Antibody Fv variants against a PapB/FocB family regulator

An aspartate on a helix of the target, a PapB/FocB family fimbrial expression transcriptional regulator from Escherichia coli, sits cupped by an antibody loop that surrounds it with hydrogen bonds. The binder is an Fv with a heavy chain (HC) and a light chain (LC). All structures and binding outcomes here come from computational prediction, and none is measured.

Target sequence: MKLDEYIIDDRQNYSFPITRKGKITAGALPEEHFWLLIDISPIYSEKLIKAMQEHLVYGIPRKEVCEKHRVSNSYLSTGLNKLYHVNRTILKIISFYHEAKENS

Starting design: VH: QITLKESGPTLVKPTQTLTLTCSFSGFSSSFLFLTAGWIRQPPGKALEWLALIKLAGTEIHTTSLKTRLTISKDTSKNQVVLTMTNMDPVDTATYYCARHNQLSEDQGPTVIIWGQGTTVTVSS VL: ELVLTQPPSVSAAPGQKVTISCSGSSSNIGSYSVSWYQQLPGTAPKLLIYDNNKRPSGIPDRFSGSKSGTSATLGITGLQTGDEADYYCGTTDSSTGETVFGGGTELTVL

This is the structural model for those sequences.
Amino acid sequence: MKLDEYIIDDRQNYSFPITRKGKITAGALPEEHFWLLIDISPIYSEKLIKAMQEHLVYGIPRKEVCEKHRVSNSYLSTGLNKLYHVNRTILKIISFYHEAKENS
Amino acid sequence: QITLKESGPTLVKPTQTLTLTCSFSGFSSSFLFLTAGWIRQPPGKALEWLALIKLAGTEIHTTSLKTRLTISKDTSKNQVVLTMTNMDPVDTATYYCARHNQLSEDQGPTVIIWGQGTTVTVSS
Amino acid sequence: ELVLTQPPSVSAAPGQKVTISCSGSSSNIGSYSVSWYQQLPGTAPKLLIYDNNKRPSGIPDRFSGSKSGTSATLGITGLQTGDEADYYCGTTDSSTGETVFGGGTELTVL
């Protein structure tokens, strides 16, 4: 797992696909970034994970991923909110590293 | 249609390291999304869960065996490998590969598919 | 040490009903839903009940499950000689993320 590839990769200009509230813009999340977020989350449902991938990584609308994977809209929202919480926590951790680098 | 097949030695000596491989087949979706694990059962005794491995390689191990267990995932071969160090005669058991999944919101990673098992005897 | 407690054995005549209990704690059955597994003699276990009371495809409705507080129950009606097996409950421990099993219950059909 190479966290620095997503944060400080000089060869590729990453714009974080994240709003102020830690939400992730549909279709804007790189696939490997999605896998890492899932792995540190409490989510194990294969069908929910596939639905979330199609929505967050490939930008397929919520209605379509819910119908395709037979996941209720509320269940999808629960999964997305869990992932947003993980992502928000990561953003807080990263800010400690950025702050420490600036002060050194 | 997903099937799991365990392979590895059936006899090991005490103190040796056991390596067991689970081969997955019969699926049309990506092996990457599978949560896989291992469970053992000593002769005539109860099931004992050992470990699982998640999508990107995070491992969860039973606490009592944590220092002896490693589980890894080879997506190019559709395999999951269990390594258990310092084997002892009490580790004699049938070892099952398992597929875990969460089928509903209120459950954890439930074992949904079992392999047929492979019996490992630890003896001098 | 057993995290989930089951009776070691139960028995009943063909056509009768049995229940198998599984007793845990707030960190396991109190936090996560329960699954049940059937292990026929000489075979690997198979999933019988998930999410407390749901049956996978192919499991007949004479198998039922329930959960109350920190305990779960497997019910089997219309007992058949082919139901002779070991039955295990399972769940997740919320503090460790581990899967935990009960000690198993041997069902005999007399």

Numbering is sequential along each chain, and residues without an HC or LC label belong to the target. The cupped aspartate is Asp39, held by CDR-H2 from HC Lys54 to HC Thr58. In CDR-H1, HC Phe33 lies against the helical residues Ile49, Lys50 and Gln53, while CDR-H3 meets Tyr44, Ser45, Glu46 and Tyr75. Each design is made from and compared with the reference, the best variant so far, which at first is the starting design.

The first design changes HC Thr58 to Lys and HC Pro109 to Gly, and is predicted to diminish binding sharply. In the reference, the threonine hydrogen bonds to Asp39 through both backbone and side chain, and the CDR-H3 proline rests on Tyr44. The variant cannot be placed reliably on the target. Losing the hydroxyl or loosening the loop could each be responsible.

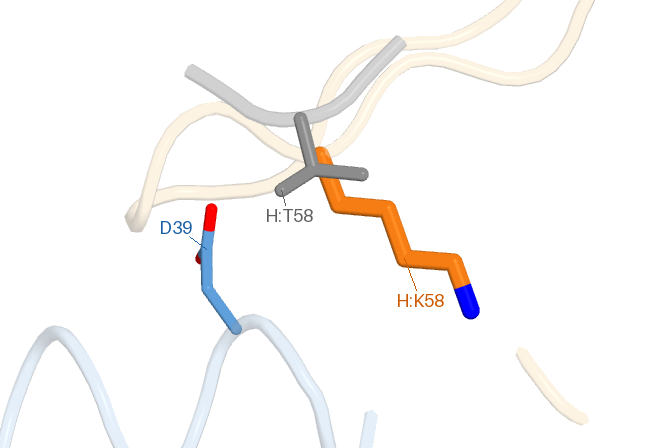
HC Thr58 to Lys is overlaid on the reference pose beside target Asp39, with the old side chain gray, the new one orange and the target blue. These views use one predicted model apiece and draw its polar contacts as dashes; only those that persist from model to model count as bonds in the text.

Changing HC Leu55 to His in CDR-H2 is predicted to boost binding. Leucine lies against Trp35 and bonds to Asp39 through its backbone. Histidine keeps these contacts and also reaches Ile38 and Ile49, so its flat ring probably fits this helical surface more fully. Elsewhere, HC Ala56 gains contact with Leu36 and HC Gln102 loses a hydrogen bond to the Ser45 backbone. This design becomes the reference.

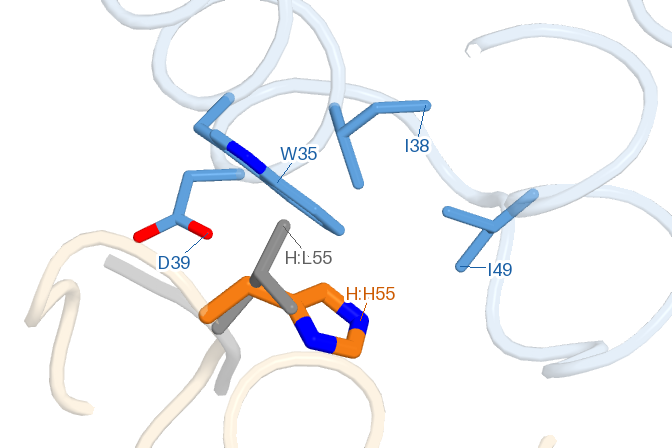
HC Leu55 to His is shown with target Trp35, Ile38, Asp39 and Ile49.

With HC Phe33 to Tyr and HC Lys54 to Phe, the design is expected to be a much weaker binder. The original phenylalanine lies across Trp35, Ile49, Lys50 and Gln53, and the lysine donates hydrogen bonds to the backbone of Asp39 and Ser41. No dependable pose emerges. A phenyl ring cannot replace the lysine's bonds, which is a plausible cause, though the changes are not separated here.

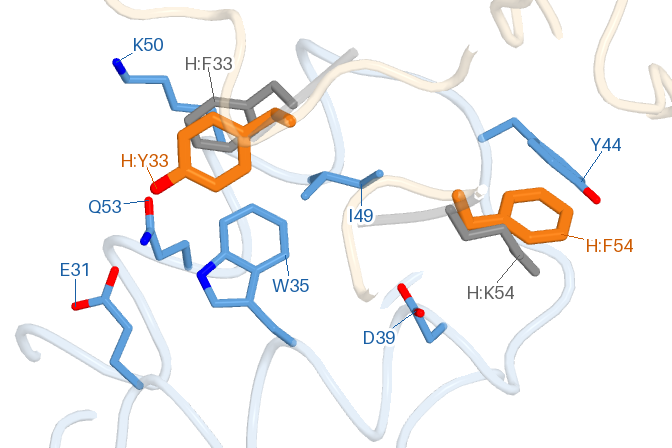
HC Phe33 to Tyr and HC Lys54 to Phe are overlaid on the reference pose near target Trp35, Asp39 and Ile49.

Pairing HC Lys54 to Glu with HC Thr58 to Ala is also predicted to diminish binding greatly. Both original side chains hydrogen bond to Asp39, and the variant's placement is too uncertain to give new contacts. Chemically, the pair removes donors and puts a negative charge beside an aspartate.

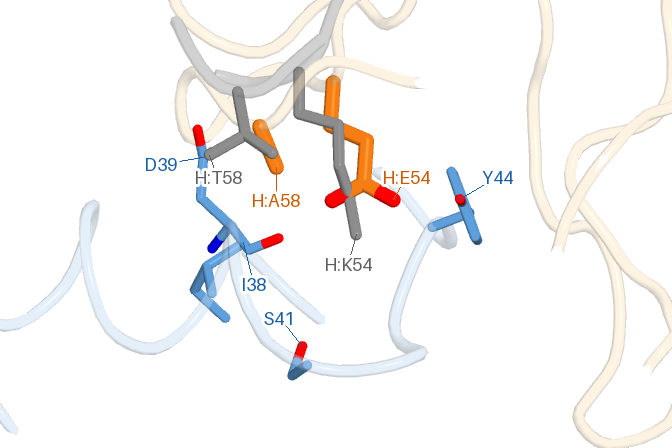
HC Lys54 to Glu and HC Thr58 to Ala are overlaid on the reference pose near target Asp39 and Ser41.

Next, HC Arg99 to Tyr together with LC Thr92 to His is expected to give a stronger binder. In CDR-H3, the arginine's salt bridge to Glu46 gives way to a tyrosine that hydrogen bonds to the glutamate and lies against it. In CDR-L3, histidine grazes Tyr44, where threonine has no lasting contact, while HC Thr35 and HC Lys54 lose touch with Tyr44. Closer packing around Glu46 may help, but neither change can take the credit alone. Both join HC His55 in the new reference.

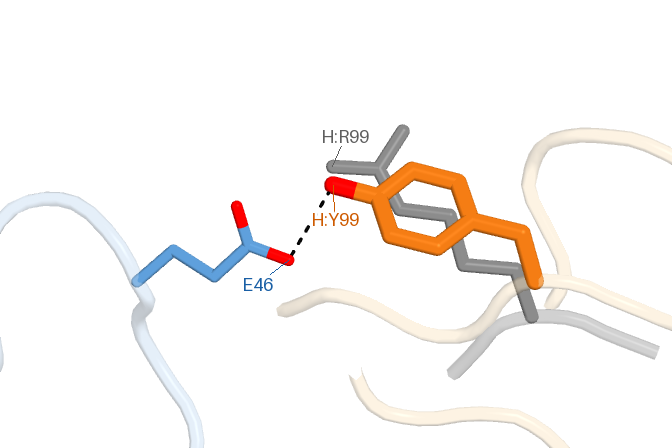
HC Arg99 to Tyr is shown with target Glu46.

Combining HC Phe33 to Tyr with HC Tyr99 to Phe is predicted to diminish binding. HC Tyr33 keeps the old ring's contacts, touches Glu46 and adds a hydrogen bond to Gln53. HC Phe99, lacking the hydroxyl, no longer holds Glu46, and hydrogen bonds to Lys50 and Tyr75 disappear elsewhere. The missing hydroxyl is a reasonable suspect, although either change may carry a cost.

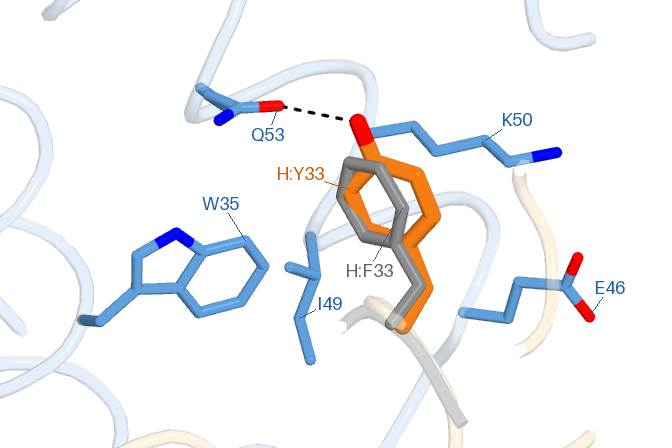
HC Phe33 to Tyr is shown with target Trp35, Glu46, Ile49, Lys50 and Gln53.

A design with HC Asn101 to Asp and LC Ser31 to Arg is expected to be a weaker binder. The CDR-H3 asparagine sits against Glu46 and hydrogen bonds to its backbone. Aspartate keeps that bond but brings a negative charge close to the glutamate, which suggests repulsion. LC position 31, in CDR-L1, makes no consistent contact with either side chain in place.

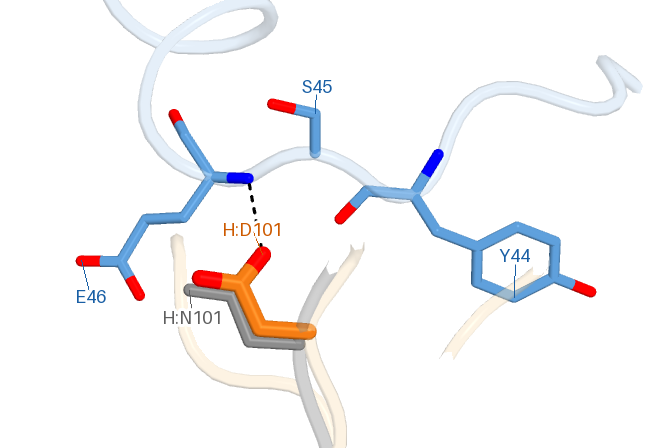
HC Asn101 to Asp is shown with target Tyr44, Ser45 and Glu46.

On its own, HC Asn101 to Asp is again predicted to diminish binding. The bond to the Glu46 backbone survives, the acids are close together, and HC Gln102 loses its hydrogen bond to Tyr75. This change is therefore enough to incur a penalty. Since aspartate and asparagine are nearly the same shape, charge is the likely reason.

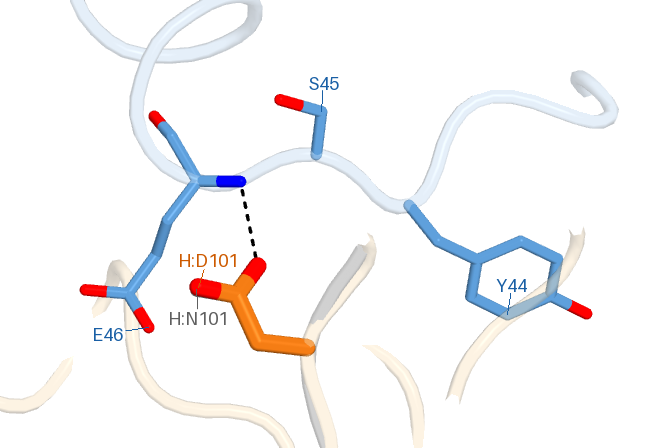
Target Tyr44, Ser45 and Glu46 are drawn around HC Asn101 to Asp.

Changing HC Asn101 to Gln is expected to yield a weaker binder. Glutamine retains the asparagine's contacts and adds a hydrogen bond to the Glu46 side chain, while HC Asp106 gains a salt bridge to Lys82. These contacts do not explain the outcome, and they show that added bonds need not mean a better prediction.

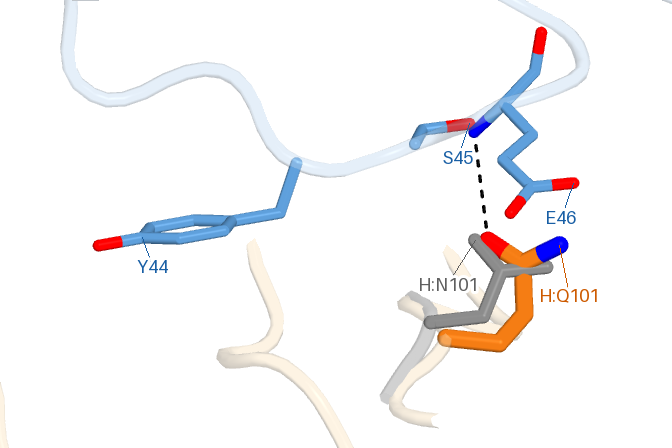
HC Asn101 to Gln is shown with target Tyr44, Ser45 and Glu46.

HC Asn101 to Arg is predicted to diminish binding severely. Where asparagine fits against Glu46 and its backbone, arginine leaves the complex without a trustworthy arrangement. An opposite charge is evidently not sufficient here. Taken with the glutamine result, this suggests that the position suits a short side chain.

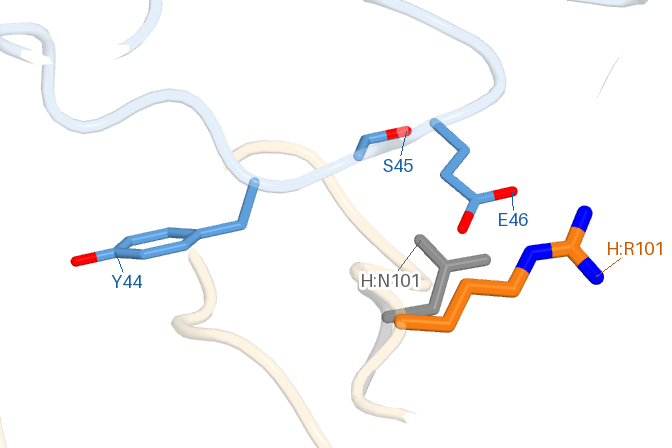
HC Asn101 to Arg is overlaid on the reference pose beside target Tyr44, Ser45 and Glu46.

The design carrying HC Ser29 to Glu and HC His55 to Trp is expected to be a weaker binder. In CDR-H1, the serine's hydrogen bond to Lys50 becomes a salt bridge. Tryptophan keeps the histidine's contacts with Trp35, Ile38 and Asp39 and extends to Tyr44 and Ile49. However, HC Leu32 comes away from Trp35, and HC Tyr99 and HC Asn101 no longer lie against Glu46. The local gains may come at the expense of the neighbouring loops' fit.

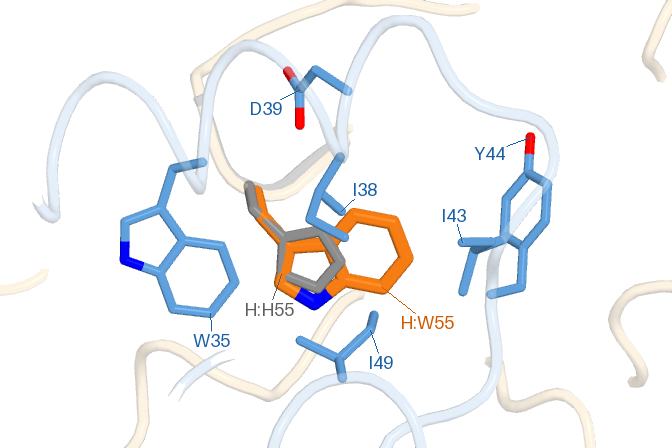
HC His55 to Trp is shown with target Trp35, Ile38, Asp39, Tyr44 and Ile49.

In CDR-H3, HC Ser104 to Leu with HC Glu105 to Gln is predicted to diminish binding by a wide margin. In the reference, the serine only brushes Tyr75, while the glutamate rests on that ring and hydrogen bonds to Ser72. The variant has no reliable pose, so added bulk and lost charge both remain possible causes.

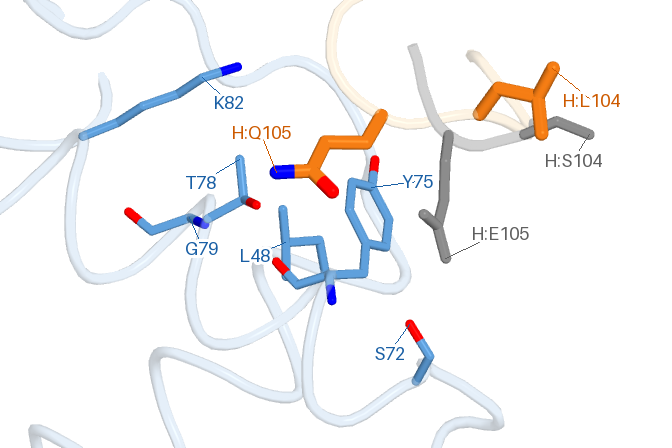
HC Ser104 to Leu and HC Glu105 to Gln are overlaid on the reference pose near target Ser72 and Tyr75.

Changing HC Leu32 to Trp and HC Glu105 to Arg is expected to produce a far weaker binder. The leucine normally leans on Trp35, and the glutamate meets Ser72 and Tyr75. New contacts cannot be assigned with confidence. Tryptophan may crowd Trp35, and arginine reverses the charge and replaces a good hydrogen bond acceptor with a donor.

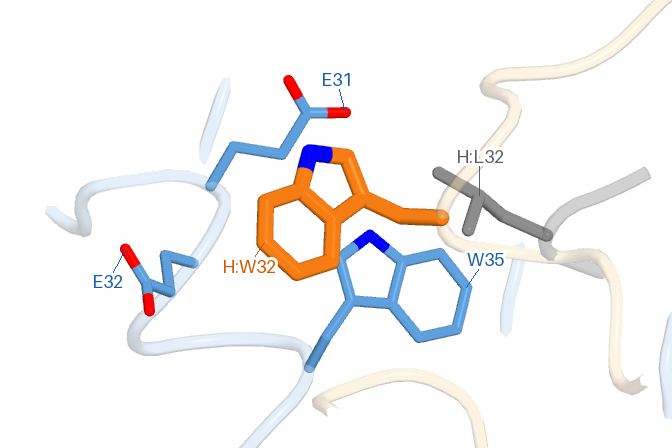
HC Leu32 to Trp is shown with target Glu31, Glu32 and Trp35.

The single change HC Thr58 to Tyr is predicted to diminish binding. Tyrosine still touches Asp39 and bonds to it through the backbone, but the side-chain hydrogen bond is gone. Contacts with Ile38, Ile49 and Lys50 are also lost, despite gains at Tyr44 and Glu46. Threonine probably holds its hydroxyl at a distance that suits the aspartate, whereas tyrosine carries it too far out.

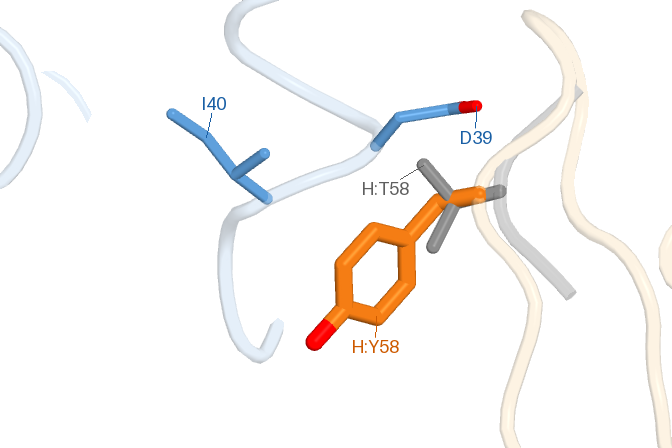
HC Thr58 to Tyr is shown with target Asp39 and Ile40.

When HC Asn101 to Asp comes with LC His92 to Asp, a much weaker binder is expected. HC Asp101 again places like charge near Glu46, the light touch of LC His92 on Tyr44 disappears, and HC Tyr99 stops packing against Glu46. The drop exceeds that for HC Asp101 alone, so the LC change appears to add a cost, perhaps by bringing more negative charge toward an acidic site.

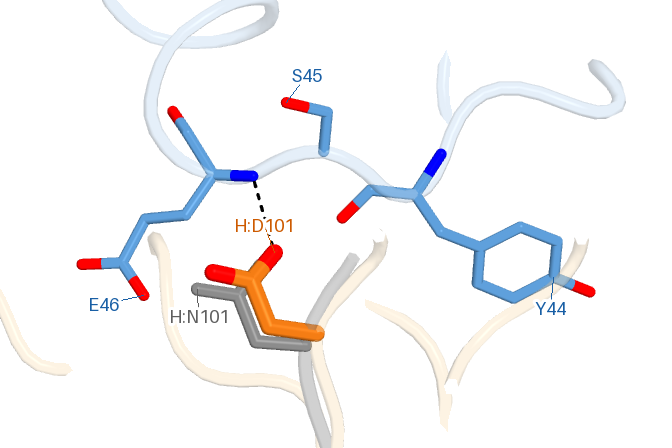
HC Asn101 to Asp appears beside target Tyr44, Ser45 and Glu46.

Together, HC Ala56 to Leu and HC Asn101 to Glu are predicted to diminish binding steeply. Leucine meets the same residues as alanine, namely Trp35, Leu36 and Asp39. Glutamate keeps the bond to the Glu46 backbone and touches Ser45, but sets its charge near that of Glu46. Hydrogen bonds from HC Lys54 to the Asp39 backbone and from HC Tyr99 to Glu46 are lost, so crowding and repulsion may both contribute.

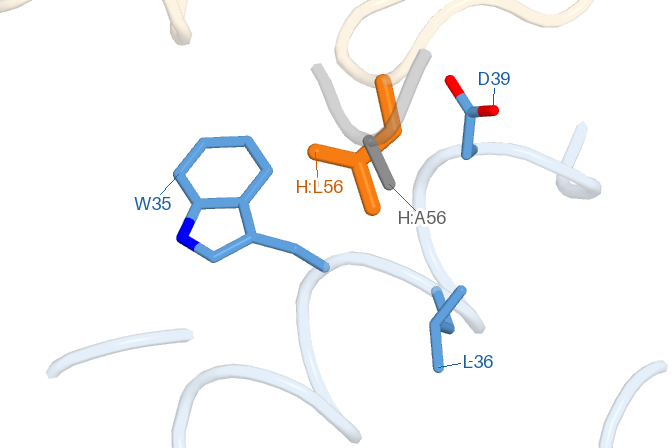
HC Ala56 to Leu is shown with target Trp35, Leu36 and Asp39.

With HC His55 to Ala and HC Pro109 to Leu, the Fv is expected to be a weaker binder. Alanine keeps the contact with Trp35 and the backbone bond to Asp39 but falls short of Ile38. Leucine rests on Tyr44 as proline does, and HC Phe33 loses contact with Gln53. Thinner packing against the helices is a possible explanation.

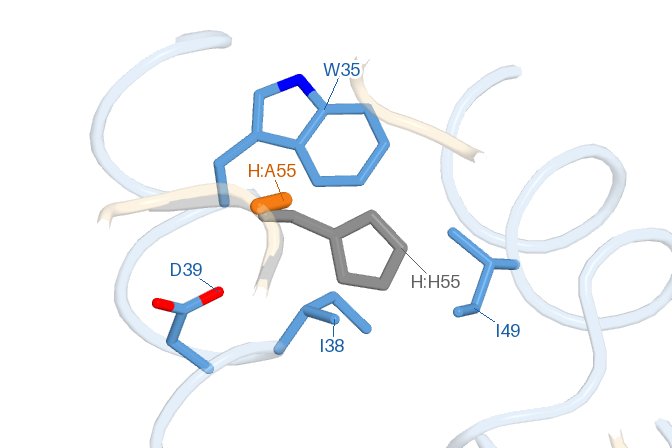
HC His55 to Ala is shown with target Trp35, Ile38, Asp39 and Ile49.

HC His55 to Ala alone is likewise predicted to diminish binding. The Ile38 contact again vanishes, although HC Thr35 and HC Lys54 regain contact with Tyr44. Since leucine also ranks below histidine, the ring's reach along the helix seems to matter beyond the backbone bond that all these residues supply.

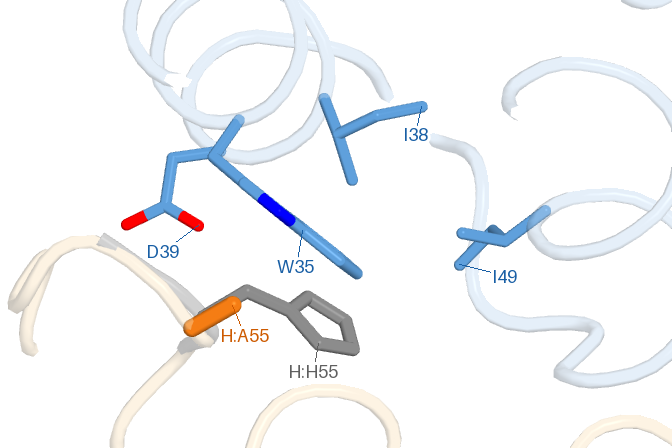
Target Trp35, Ile38, Asp39 and Ile49 are drawn around HC His55 to Ala.

The best design overall carries HC Leu55 to His, HC Arg99 to Tyr and LC Thr92 to His. It is expected to be a much stronger binder than the starting design, with moderate confidence in the modelled interface.

Final design: VH: QITLKESGPTLVKPTQTLTLTCSFSGFSSSFLFLTAGWIRQPPGKALEWLALIKHAGTEIHTTSLKTRLTISKDTSKNQVVLTMTNMDPVDTATYYCAYHNQLSEDQGPTVIIWGQGTTVTVSS VL: ELVLTQPPSVSAAPGQKVTISCSGSSSNIGSYSVSWYQQLPGTAPKLLIYDNNKRPSGIPDRFSGSKSGTSATLGITGLQTGDEADYYCGTHDSSTGETVFGGGTELTVL

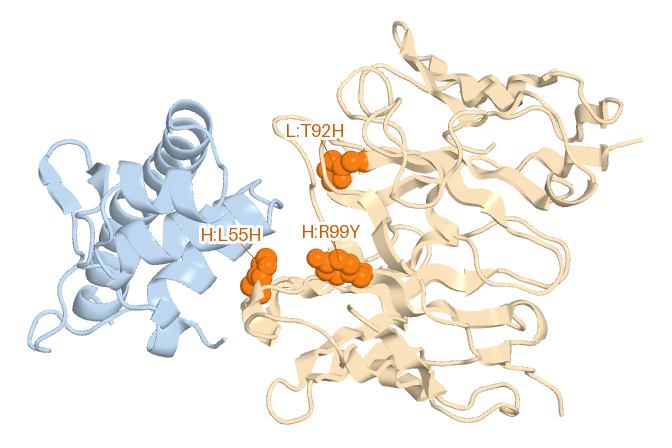
The whole final complex is shown with the target pale blue, the binder pale orange and the side chains that differ from the start as orange spheres.

Against this target, the predictions favor an interface carried by the heavy chain. Around Asp39, they favor backbone hydrogen bonds from HC positions 55 to 58, a donor such as lysine at HC 54 and a short hydroxyl side chain at HC 58. The helical surface around Trp35, Ile38 and Ile49 suits a medium-sized ring at HC 55, alongside HC Leu32, HC Phe33 and the small HC Ala56. At Glu46, the preference is for neutral hydrogen bonding partners: a short amide at HC 101 and tyrosine at HC 99, the latter accompanied by LC His92. HC Gln102, HC Glu105 and HC Pro109 complete the site across Tyr44, Ser45, Ser72 and Tyr75.

Single changes support the preferences at HC 55, 58 and 101, while the rest depend on paired changes or modelled contacts alone. The predictions argue against acidic side chains near Asp39 or Glu46, longer side chains at HC 101, and extra bulk that gains local contacts while disturbing those already in place.